Side-chain changes in a minibinder against an acetyltransferase

Target acetyltransferase: MARTELPDKIETERLVLRVRTVVDAEDIHTYASLPEVAYPAGFPPVKILEDEIYYLEHILPERTQKENLPAGYGIVVKGTDKVIGSVDFNHLHADDVLELGYTLHPDYWGRGYVPEAACALIDLAFKELGLHKIELTCFGYNLQSQRVSEKLGFTLEARIRDRKDAQGNCCDDLRYGLLRSEWEVI

Starting minibinder: RNDRFDLSLEERVAALQKLFNYYMRKGIKARALRIIEALRDLLREKGGDDPEVRKMIAELEAIIAKLRQ

Modelled complex:
């Protein structure tokens, strides 16, 4: 049973993290279609709204069930009803090791929303899912994601030189890790 | 998510119909109207001269008129 250990909603100081449905597709498409959001996050910009609807209806649920991943969360600022980003576990690397990913609408960058959201998800995931480790991958040009990883206490474990992003551009692939024992000290 | 899709016309229609239905169930009529207008326009642009497509467009236009009032 996929994601039976995490709740449908997580609240932080400023945010509500909640499951996404098809009614969120339009709001998500406004930023998932932007190259500056999509390519650093590792996917090509979502071309048409129907692709986002299809993803939410079919791909995301199938991935969650097939790979036994927790369902991801849309990021919503308290007092609004608009999804402005996401925090997800998007890869299973081992039974107790998941990879964290995120997106955020550019209008909301620079406000600390991703660290706030990710911290809440990480805390809950270590406590409830029995994870040993959480991993995060970002490209060398993605200074924002590197700063987020550092703020959350991730350790840079590898720099894999001269990989290719979704555009086919050569760039370094940075691999970060966070151990449960490191999180418990905080 | 590294997905790139190559949806058929039928799949695009189904996706928009689903979003329209969700908005109608939630009572979000303004958004539902935009979606059903987009669906009609998609069929006009990509549906060809198929009599079934013309019938679908007429049905959508009736719904659009109703939602605008």
């Amino acid at each position: 049973m996929a994601r039976t250990e995490l709740p449908d909603k997580i609240e932080t100081e400023r945010l509500v993290l909640r499951v996404r449905t098809v009614v969120d597709a339009e709001d998500i498409h406004t930023y998932a279609s932007l190259p500056e959001v999509a390519y650093p996050a590792g996917f090509p910009p979502v071309k048409i709204l129907e692709d986002e609807i299809y993803y939410l209806e079919h791909i995301l649920p199938e991935r969650t069930q097939k790979e036994n991943l927790p369902a991801g969360y849309g990021i919503v600022v308290k007092g609004t009803d608009k999804v402005i980003g996401s925090v997800d576990f998007n890869h299973l690397h081992a039974d107790d090791v998941l990879e964290l990913g995120y997106t955020l609408h550019p209008d909301y960058w620079g406000r600390g929303y991703v660290p706030e959201a990710a911290c809440a998800l990480i805390d809950l995931a270590f406590k409830e899912l029995g994870l040993h480790k959480i991993e995060l991958t970002c490209f060398g040009y993605n200074l924002q994601s590197q700063r987020v990883s550092e703020k959350l206490g991730f350790t840079l474990e590898a720099r894999i030189r001269d990989r290719k992003d979704a555009q086919g551009n050569c760039c370094d692939d940075l691999r970060y890790g966070l151990l449960r024992s490191e999180w418990e000290v905080i | 998510r590294n997905d790139r899709f190559d949806l058929s016309l039928e799949e695009r229609v189904a996706a928009l119909q689903k979003l329209f239905n969700y908005y109608m169930r939630k009572g979000i009529k303004a958004r539902a109207l935009r979606i059903i207008e987009a669906l009609r326009d998609l069929l006009r642009e990509k549906g060809g001269d198929d009599p079934e497509v013309r019938k679908m467009i007429a049905e959508l236009e009736a719904i659009i008129a109703k939602l605008r009032q």

Nothing here was measured in an experiment; all structures and effects on binding are computed predictions.

1. R4N was predicted to improve binding over the starting design. In the binder's N-terminal loop, R4 had rested against target P44. The shorter asparagine hydrogen-bonded to the backbone of target P45 and K47 and packed against K47. Nearby, binder F5 gained a backbone hydrogen bond to target D51, and binder L7 reached the same residue. A compact amide probably suited the exposed backbone of this target loop, letting the two chains settle together. This mutant became the baseline.

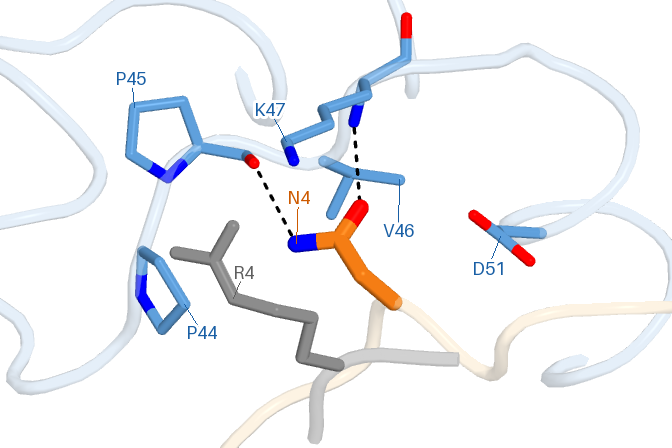
R4N near target P44, P45, V46, K47 and D51, with the old side chain in gray, the new one in orange and target residues in blue. The close-ups each come from a single predicted structure, whose polar contacts are dashed; only those that persist from model to model count as bonds in the text.

2. I28M left predicted binding about the same. Neither side chain at this binder loop position made lasting contact with the target. Binder R31 lost its salt bridge to target E26, apparently at little cost. The baseline kept I28.

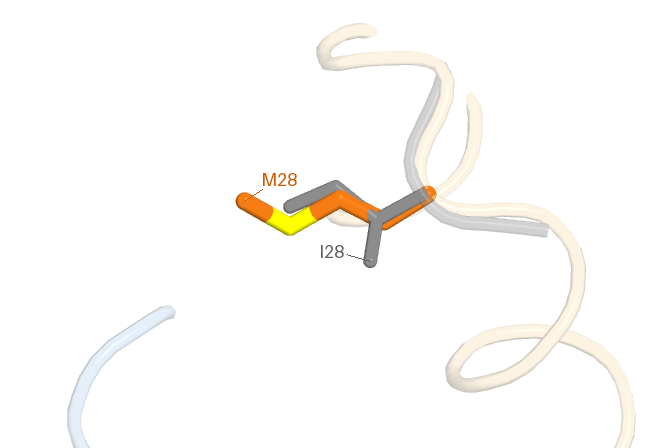
I28M, with no target residue close enough to be drawn.

3. F5M/L42P was predicted to diminish binding sharply, leaving no reliable bound arrangement. Binder F5 had lain against target D51, Y54, Y55 and I59, whereas L42 in helix 2 only grazed target E50. Methionine lacks a flat ring to set against tyrosines, and proline tends to break helices, so either change could have been responsible. Both were discarded.

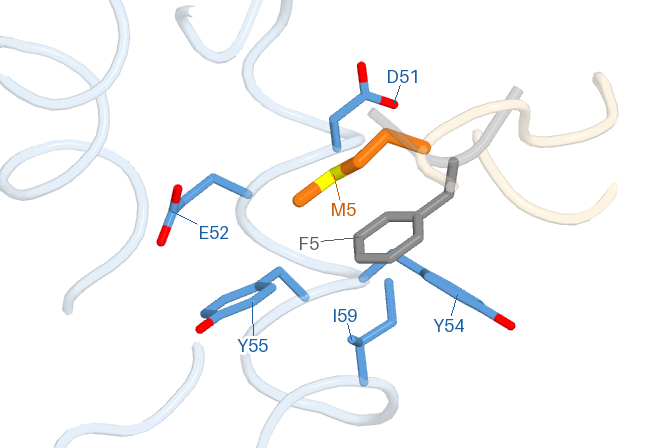
F5M with target D51, E52, Y54, Y55 and I59.

4. L7Y/R31K/I35N was predicted to impair binding severely, and the complex could not be modelled with confidence. Binder loop residue L7 had packed against target E50, D51 and Y54. In helix 2, R31 had formed salt bridges with target E26 and D27, and I35 had leaned on E26. Extra bulk at 7, a shorter cation at 31 or lost hydrophobic surface at 35 might each have hurt. The baseline stood.

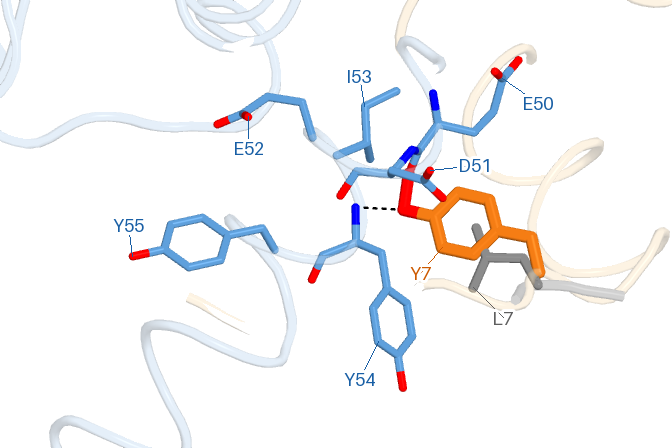
L7Y beside target E50, D51, Y54 and neighboring residues.

5. With L7F/Y22V/R31I, the predicted effect was to diminish binding greatly, and no dependable placement emerged. An aromatic ring again replaced binder L7, valine shrank the helix 1 side chain that had covered target V22 and V23, and isoleucine removed the charge facing target E26 and D27. Because this mutant and the previous one both altered positions 7 and 31, neither position could be singled out. None of the changes was kept.

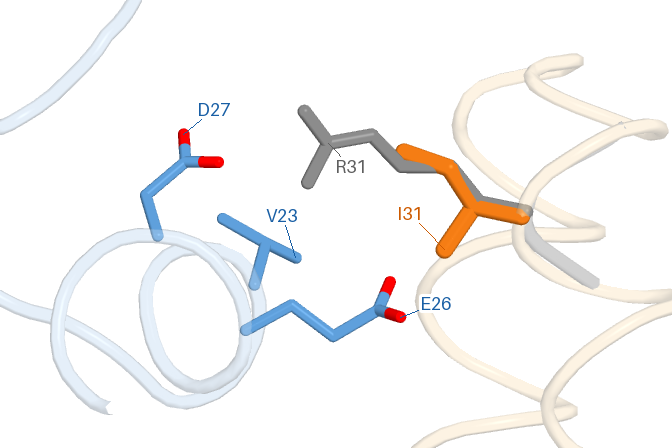
R31I, laid onto the earlier design's pose, with target V23, E26 and D27.

6. A38R was predicted to have little effect on binding. The alanine in binder helix 2 had no regular partner, while arginine reached target L49 and formed a salt bridge with target E50. The cost of desolvating and ordering a long charged side chain may have offset these contacts. The baseline was unchanged.

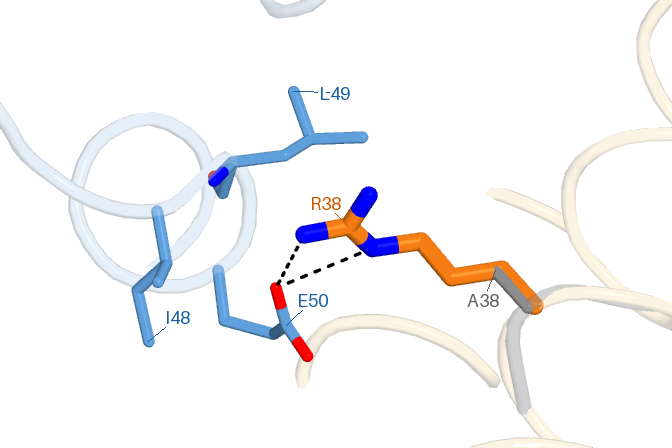
A38R with target I48, L49 and E50.

7. R1L/A15R/K18A was predicted to impair binding heavily, with no trustworthy model of the complex. Binder R1 had touched target F43 but lay near the like charge of target R63, so leucine there seemed chemically reasonable. In helix 1, however, A15 had sat against target E50 and I53, where arginine might not fit, and K18A removed a salt bridge to target E57. The set was dropped.

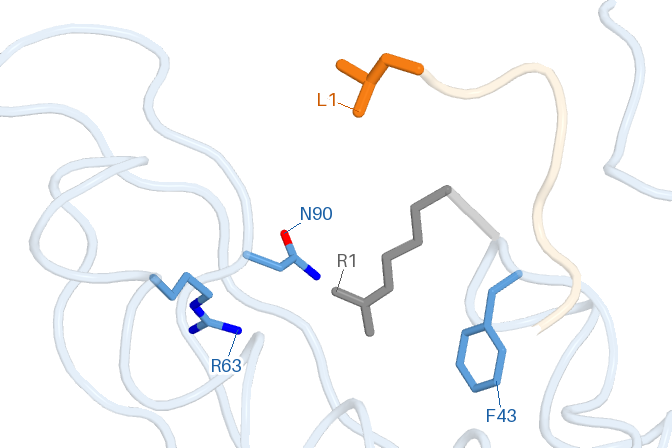
R1L, overlaid on the earlier design's pose, near target F43, R63 and N90.

8. For R34F/I35N, the prediction was that it would diminish binding drastically, and the binder's position became uncertain. Both helix 2 residues had engaged target E26, R34 through a salt bridge and I35 through packing. Phenylalanine cannot pair with a carboxylate, and asparagine offers less nonpolar surface and favors helices less. Their separate effects were unresolved, and neither was retained.

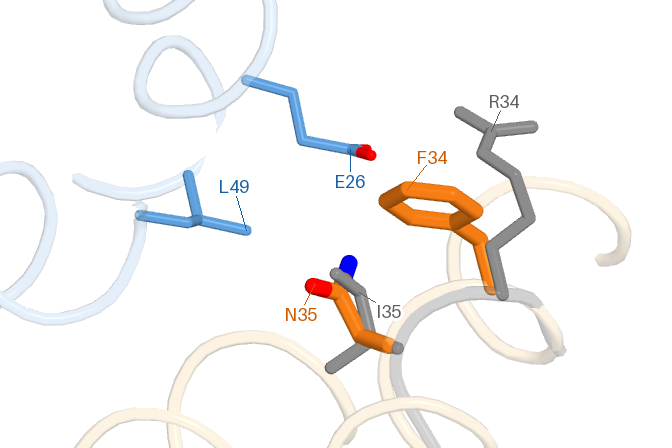
R34F/I35N, placed on the earlier design's pose, with target E26 and L49.

9. N2D/A15N/I35A was predicted to impair binding substantially, and the binder docked differently. Binder N2 had packed on target P44, but the aspartate only brushed target G42, R63 and H91. Binder position 15 traded target E50 and I53 for packing and a hydrogen bond with Y54, while position 35 lost target E26 and merely skimmed E50. The new hydrogen bond belonged to a displaced binder and evidently did not make up for the lost fit. The baseline remained.

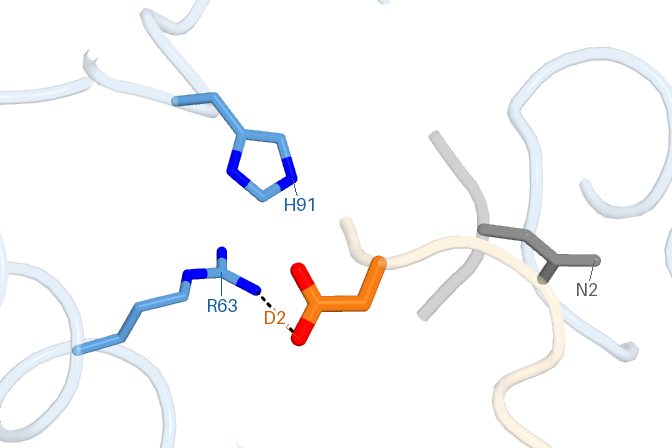
N2D near target R63 and H91, with the old binder laid onto the new pose.

10. L19R/Y22R/K26Y was predicted to diminish binding by a wide margin, yielding no credible complex. In binder helix 1, L19 had packed against target V22 and I53, Y22 against target V22 and V23, and K26 against target V23. Two arginines on this hydrophobic patch, particularly one replacing the leucine, were a plausible cause, though the added tyrosine could also have contributed. All were set aside.

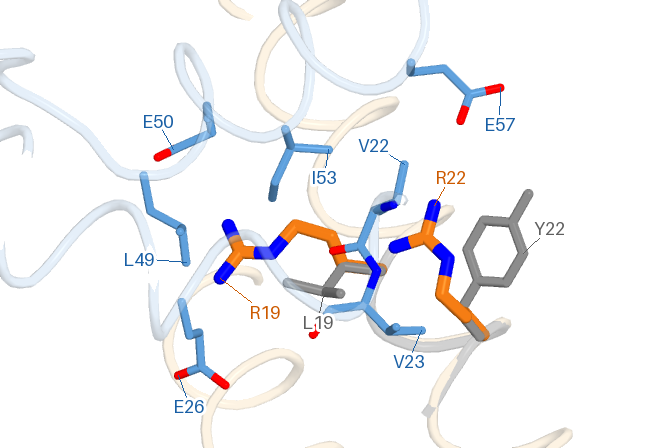
L19R/Y22R, laid onto the earlier design's pose, with target residues including V22, V23 and I53.

11. N4K/Y23K was predicted to impair binding profoundly, and no convincing arrangement was found. Lysine replaced the binder amide that had hydrogen-bonded to the backbone of target P45 and K47. It also replaced binder Y23 in helix 1, which had packed against target V23 and E26 and hydrogen-bonded to E26. A flexible cation probably reproduced neither geometry well, even beside an acidic partner. The baseline kept N4 and Y23.

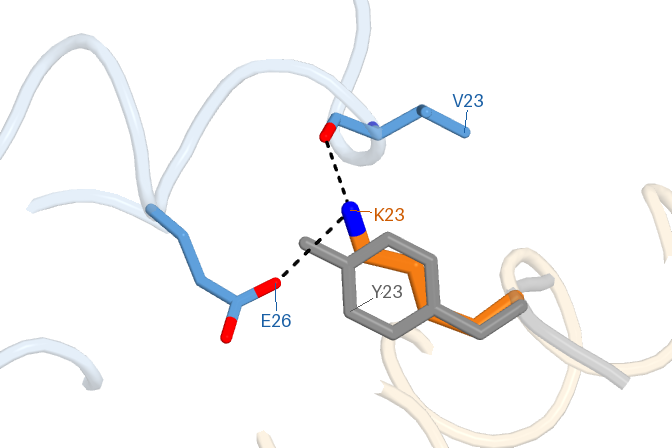
Y23K with target V23 and E26.

12. R1S/K26L/A38R was predicted to boost binding. Binder S1 still touched target F43, no longer brought a positive side chain near target R63, and made a backbone hydrogen bond to target Y55. Binder N2 left target P44 for F43, V46 and a hydrogen bond with E52. Binder L26 kept the contact with target V23, now through a fully nonpolar side chain, and R38 again met target L49 and E50, although binder L19 lost target V22. Since A38R alone had been neutral, the gain probably involved the other changes or the combination. This mutant became the baseline.

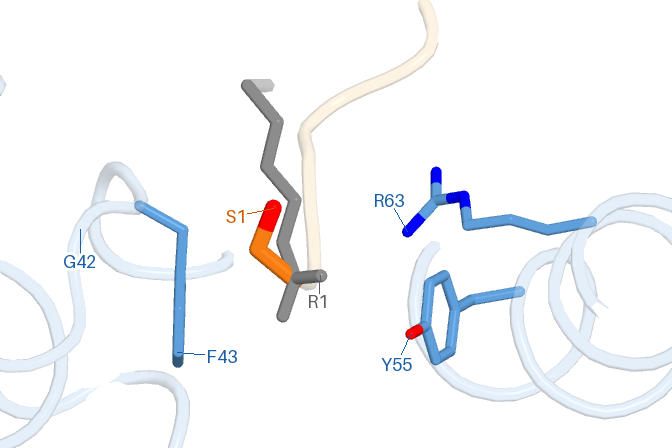
R1S with target G42, F43, Y55 and R63, the old binder laid onto the new pose.

13. D3Q made no appreciable difference to predicted binding. This binder loop position only skirted target V46 and D51 with either side chain, and binder N2 lost its contact with target Y55. Removing a negative charge at so peripheral a site seemed to matter little, and D3 stayed.

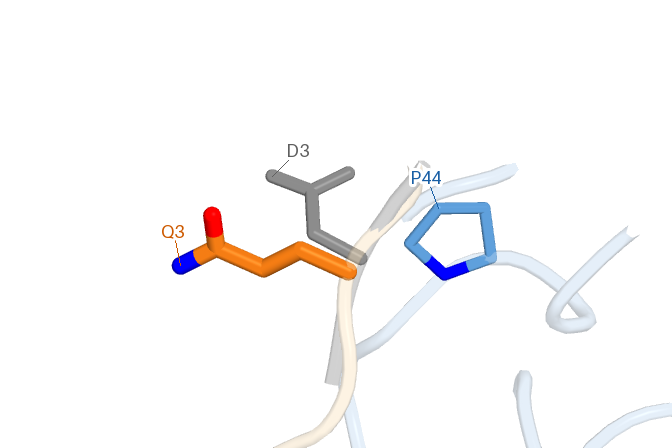
D3Q near target P44.

14. N4R/A15H was predicted to diminish binding steeply, leaving the binder without a well-defined position. The reversion removed the asparagine that had bonded to the backbone of target P45 and K47, and histidine put a ring where binder A15 had met target E50 and I53. Because the starting design had docked with R4, crowding at position 15 was the likelier cause of so large a loss. Neither change was adopted.

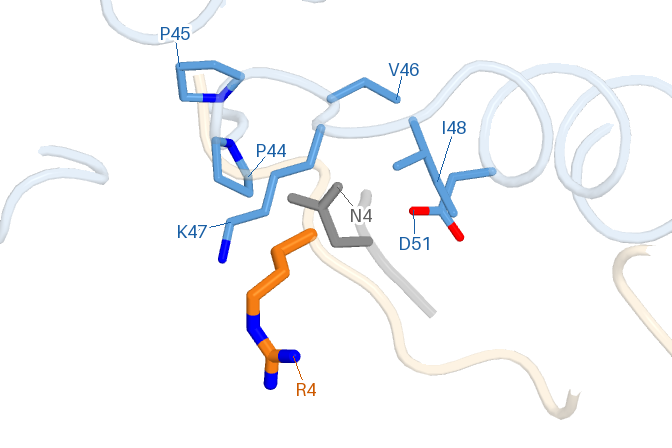
N4R, set on the earlier design's pose, with target P44 through I48 and D51.

15. N2G/Y22E was predicted to improve binding. Glycine gave up binder N2's packing and its hydrogen bond to target E52, but the backbone of binder S1 switched from target Y55 to E52. Binder E22 kept target V22 while releasing V23, and binder K18 gained contact with target V22. Glycine's flexibility may have eased the terminus into place, but the contacts did not clearly explain the gain or assign it to either change. Both entered the baseline.

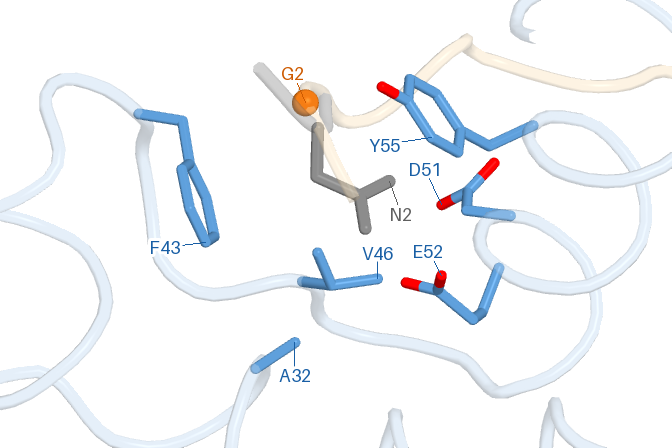
N2G with target residues including F43, V46, E52 and Y55.

16. Y23T was predicted to impair binding. Threonine still touched target V23 but lost the tyrosine's packing and hydrogen bond with target E26. Binder L19 and E22 picked up contacts with target V23, while binder K18 lost target V22. The tyrosine's reach to E26 therefore appeared to matter, and Y23 was retained.

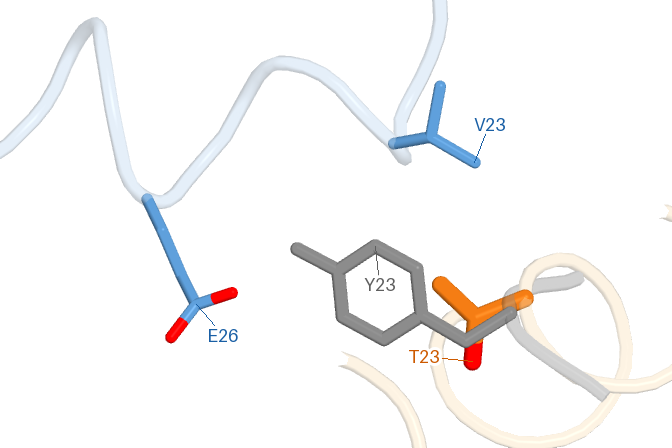
Y23T with target V23 and E26.

17. A15E was predicted to diminish binding dramatically, and no reliable complex remained. Binder A15 had fitted against target E50 and I53, where glutamate would add both bulk and a like charge beside E50. Mutants carrying arginine, asparagine or histidine here had also fared very poorly, albeit alongside other changes, which suggested that size was the shared problem. The baseline kept alanine.

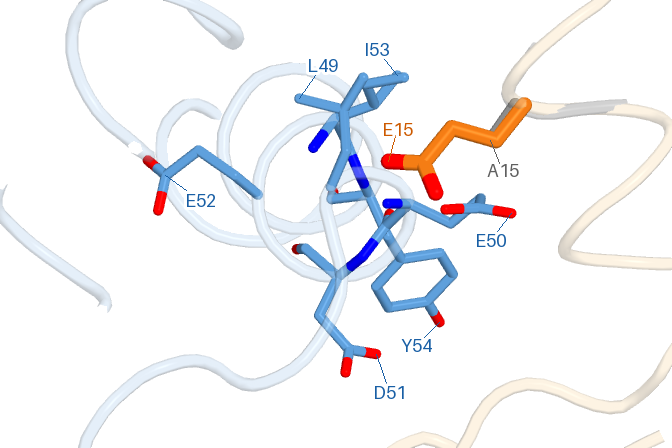
A15E, laid onto the earlier design's pose, with target L49 through Y54.

The best design was mutant 15, which carried R1S/N2G/R4N/Y22E/K26L/A38R. It was predicted to bind far better than the starting design, through a confidently modelled interface.

Final minibinder: SGDNFDLSLEERVAALQKLFNEYMRLGIKARALRIIERLRDLLREKGGDDPEVRKMIAELEAIIAKLRQ

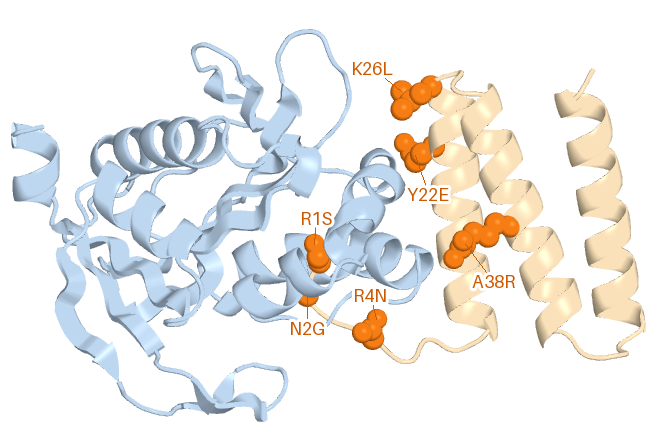
The whole final complex, with the target in pale blue, the binder in pale orange and side chains that differ from the start as orange spheres.

For this target, the predictions favored a binder with compact, uncharged residues at positions 1, 2 and 4, especially an asparagine at 4 to bond with the backbone of target P45 and K47. In binder helix 1, they favored a small alanine at 15 against target E50 and I53, and a tyrosine at 23 long enough to reach target E26. Single changes supported the choices at 4, 15 and 23 most directly.

The other preferences were inferred from contacts and combined changes. Binder F5 supplied an aromatic ring against target Y54, Y55 and I59, while aliphatic L7, L16, L19, L26 and I35 packed along the target's helices. Binder arginines 12, 31 and 34 paired with target E50, D27 and E26, respectively. Position 22 accepted glutamate, and the changes tried singly at 3, 28 and 38 mattered little. The predictions argued against enlarging position 15 or shortening position 23 and, less directly, against aromatic bulk at 7, charge at 19, proline in helix 2, and loss of the positive charges facing the target's acidic surface.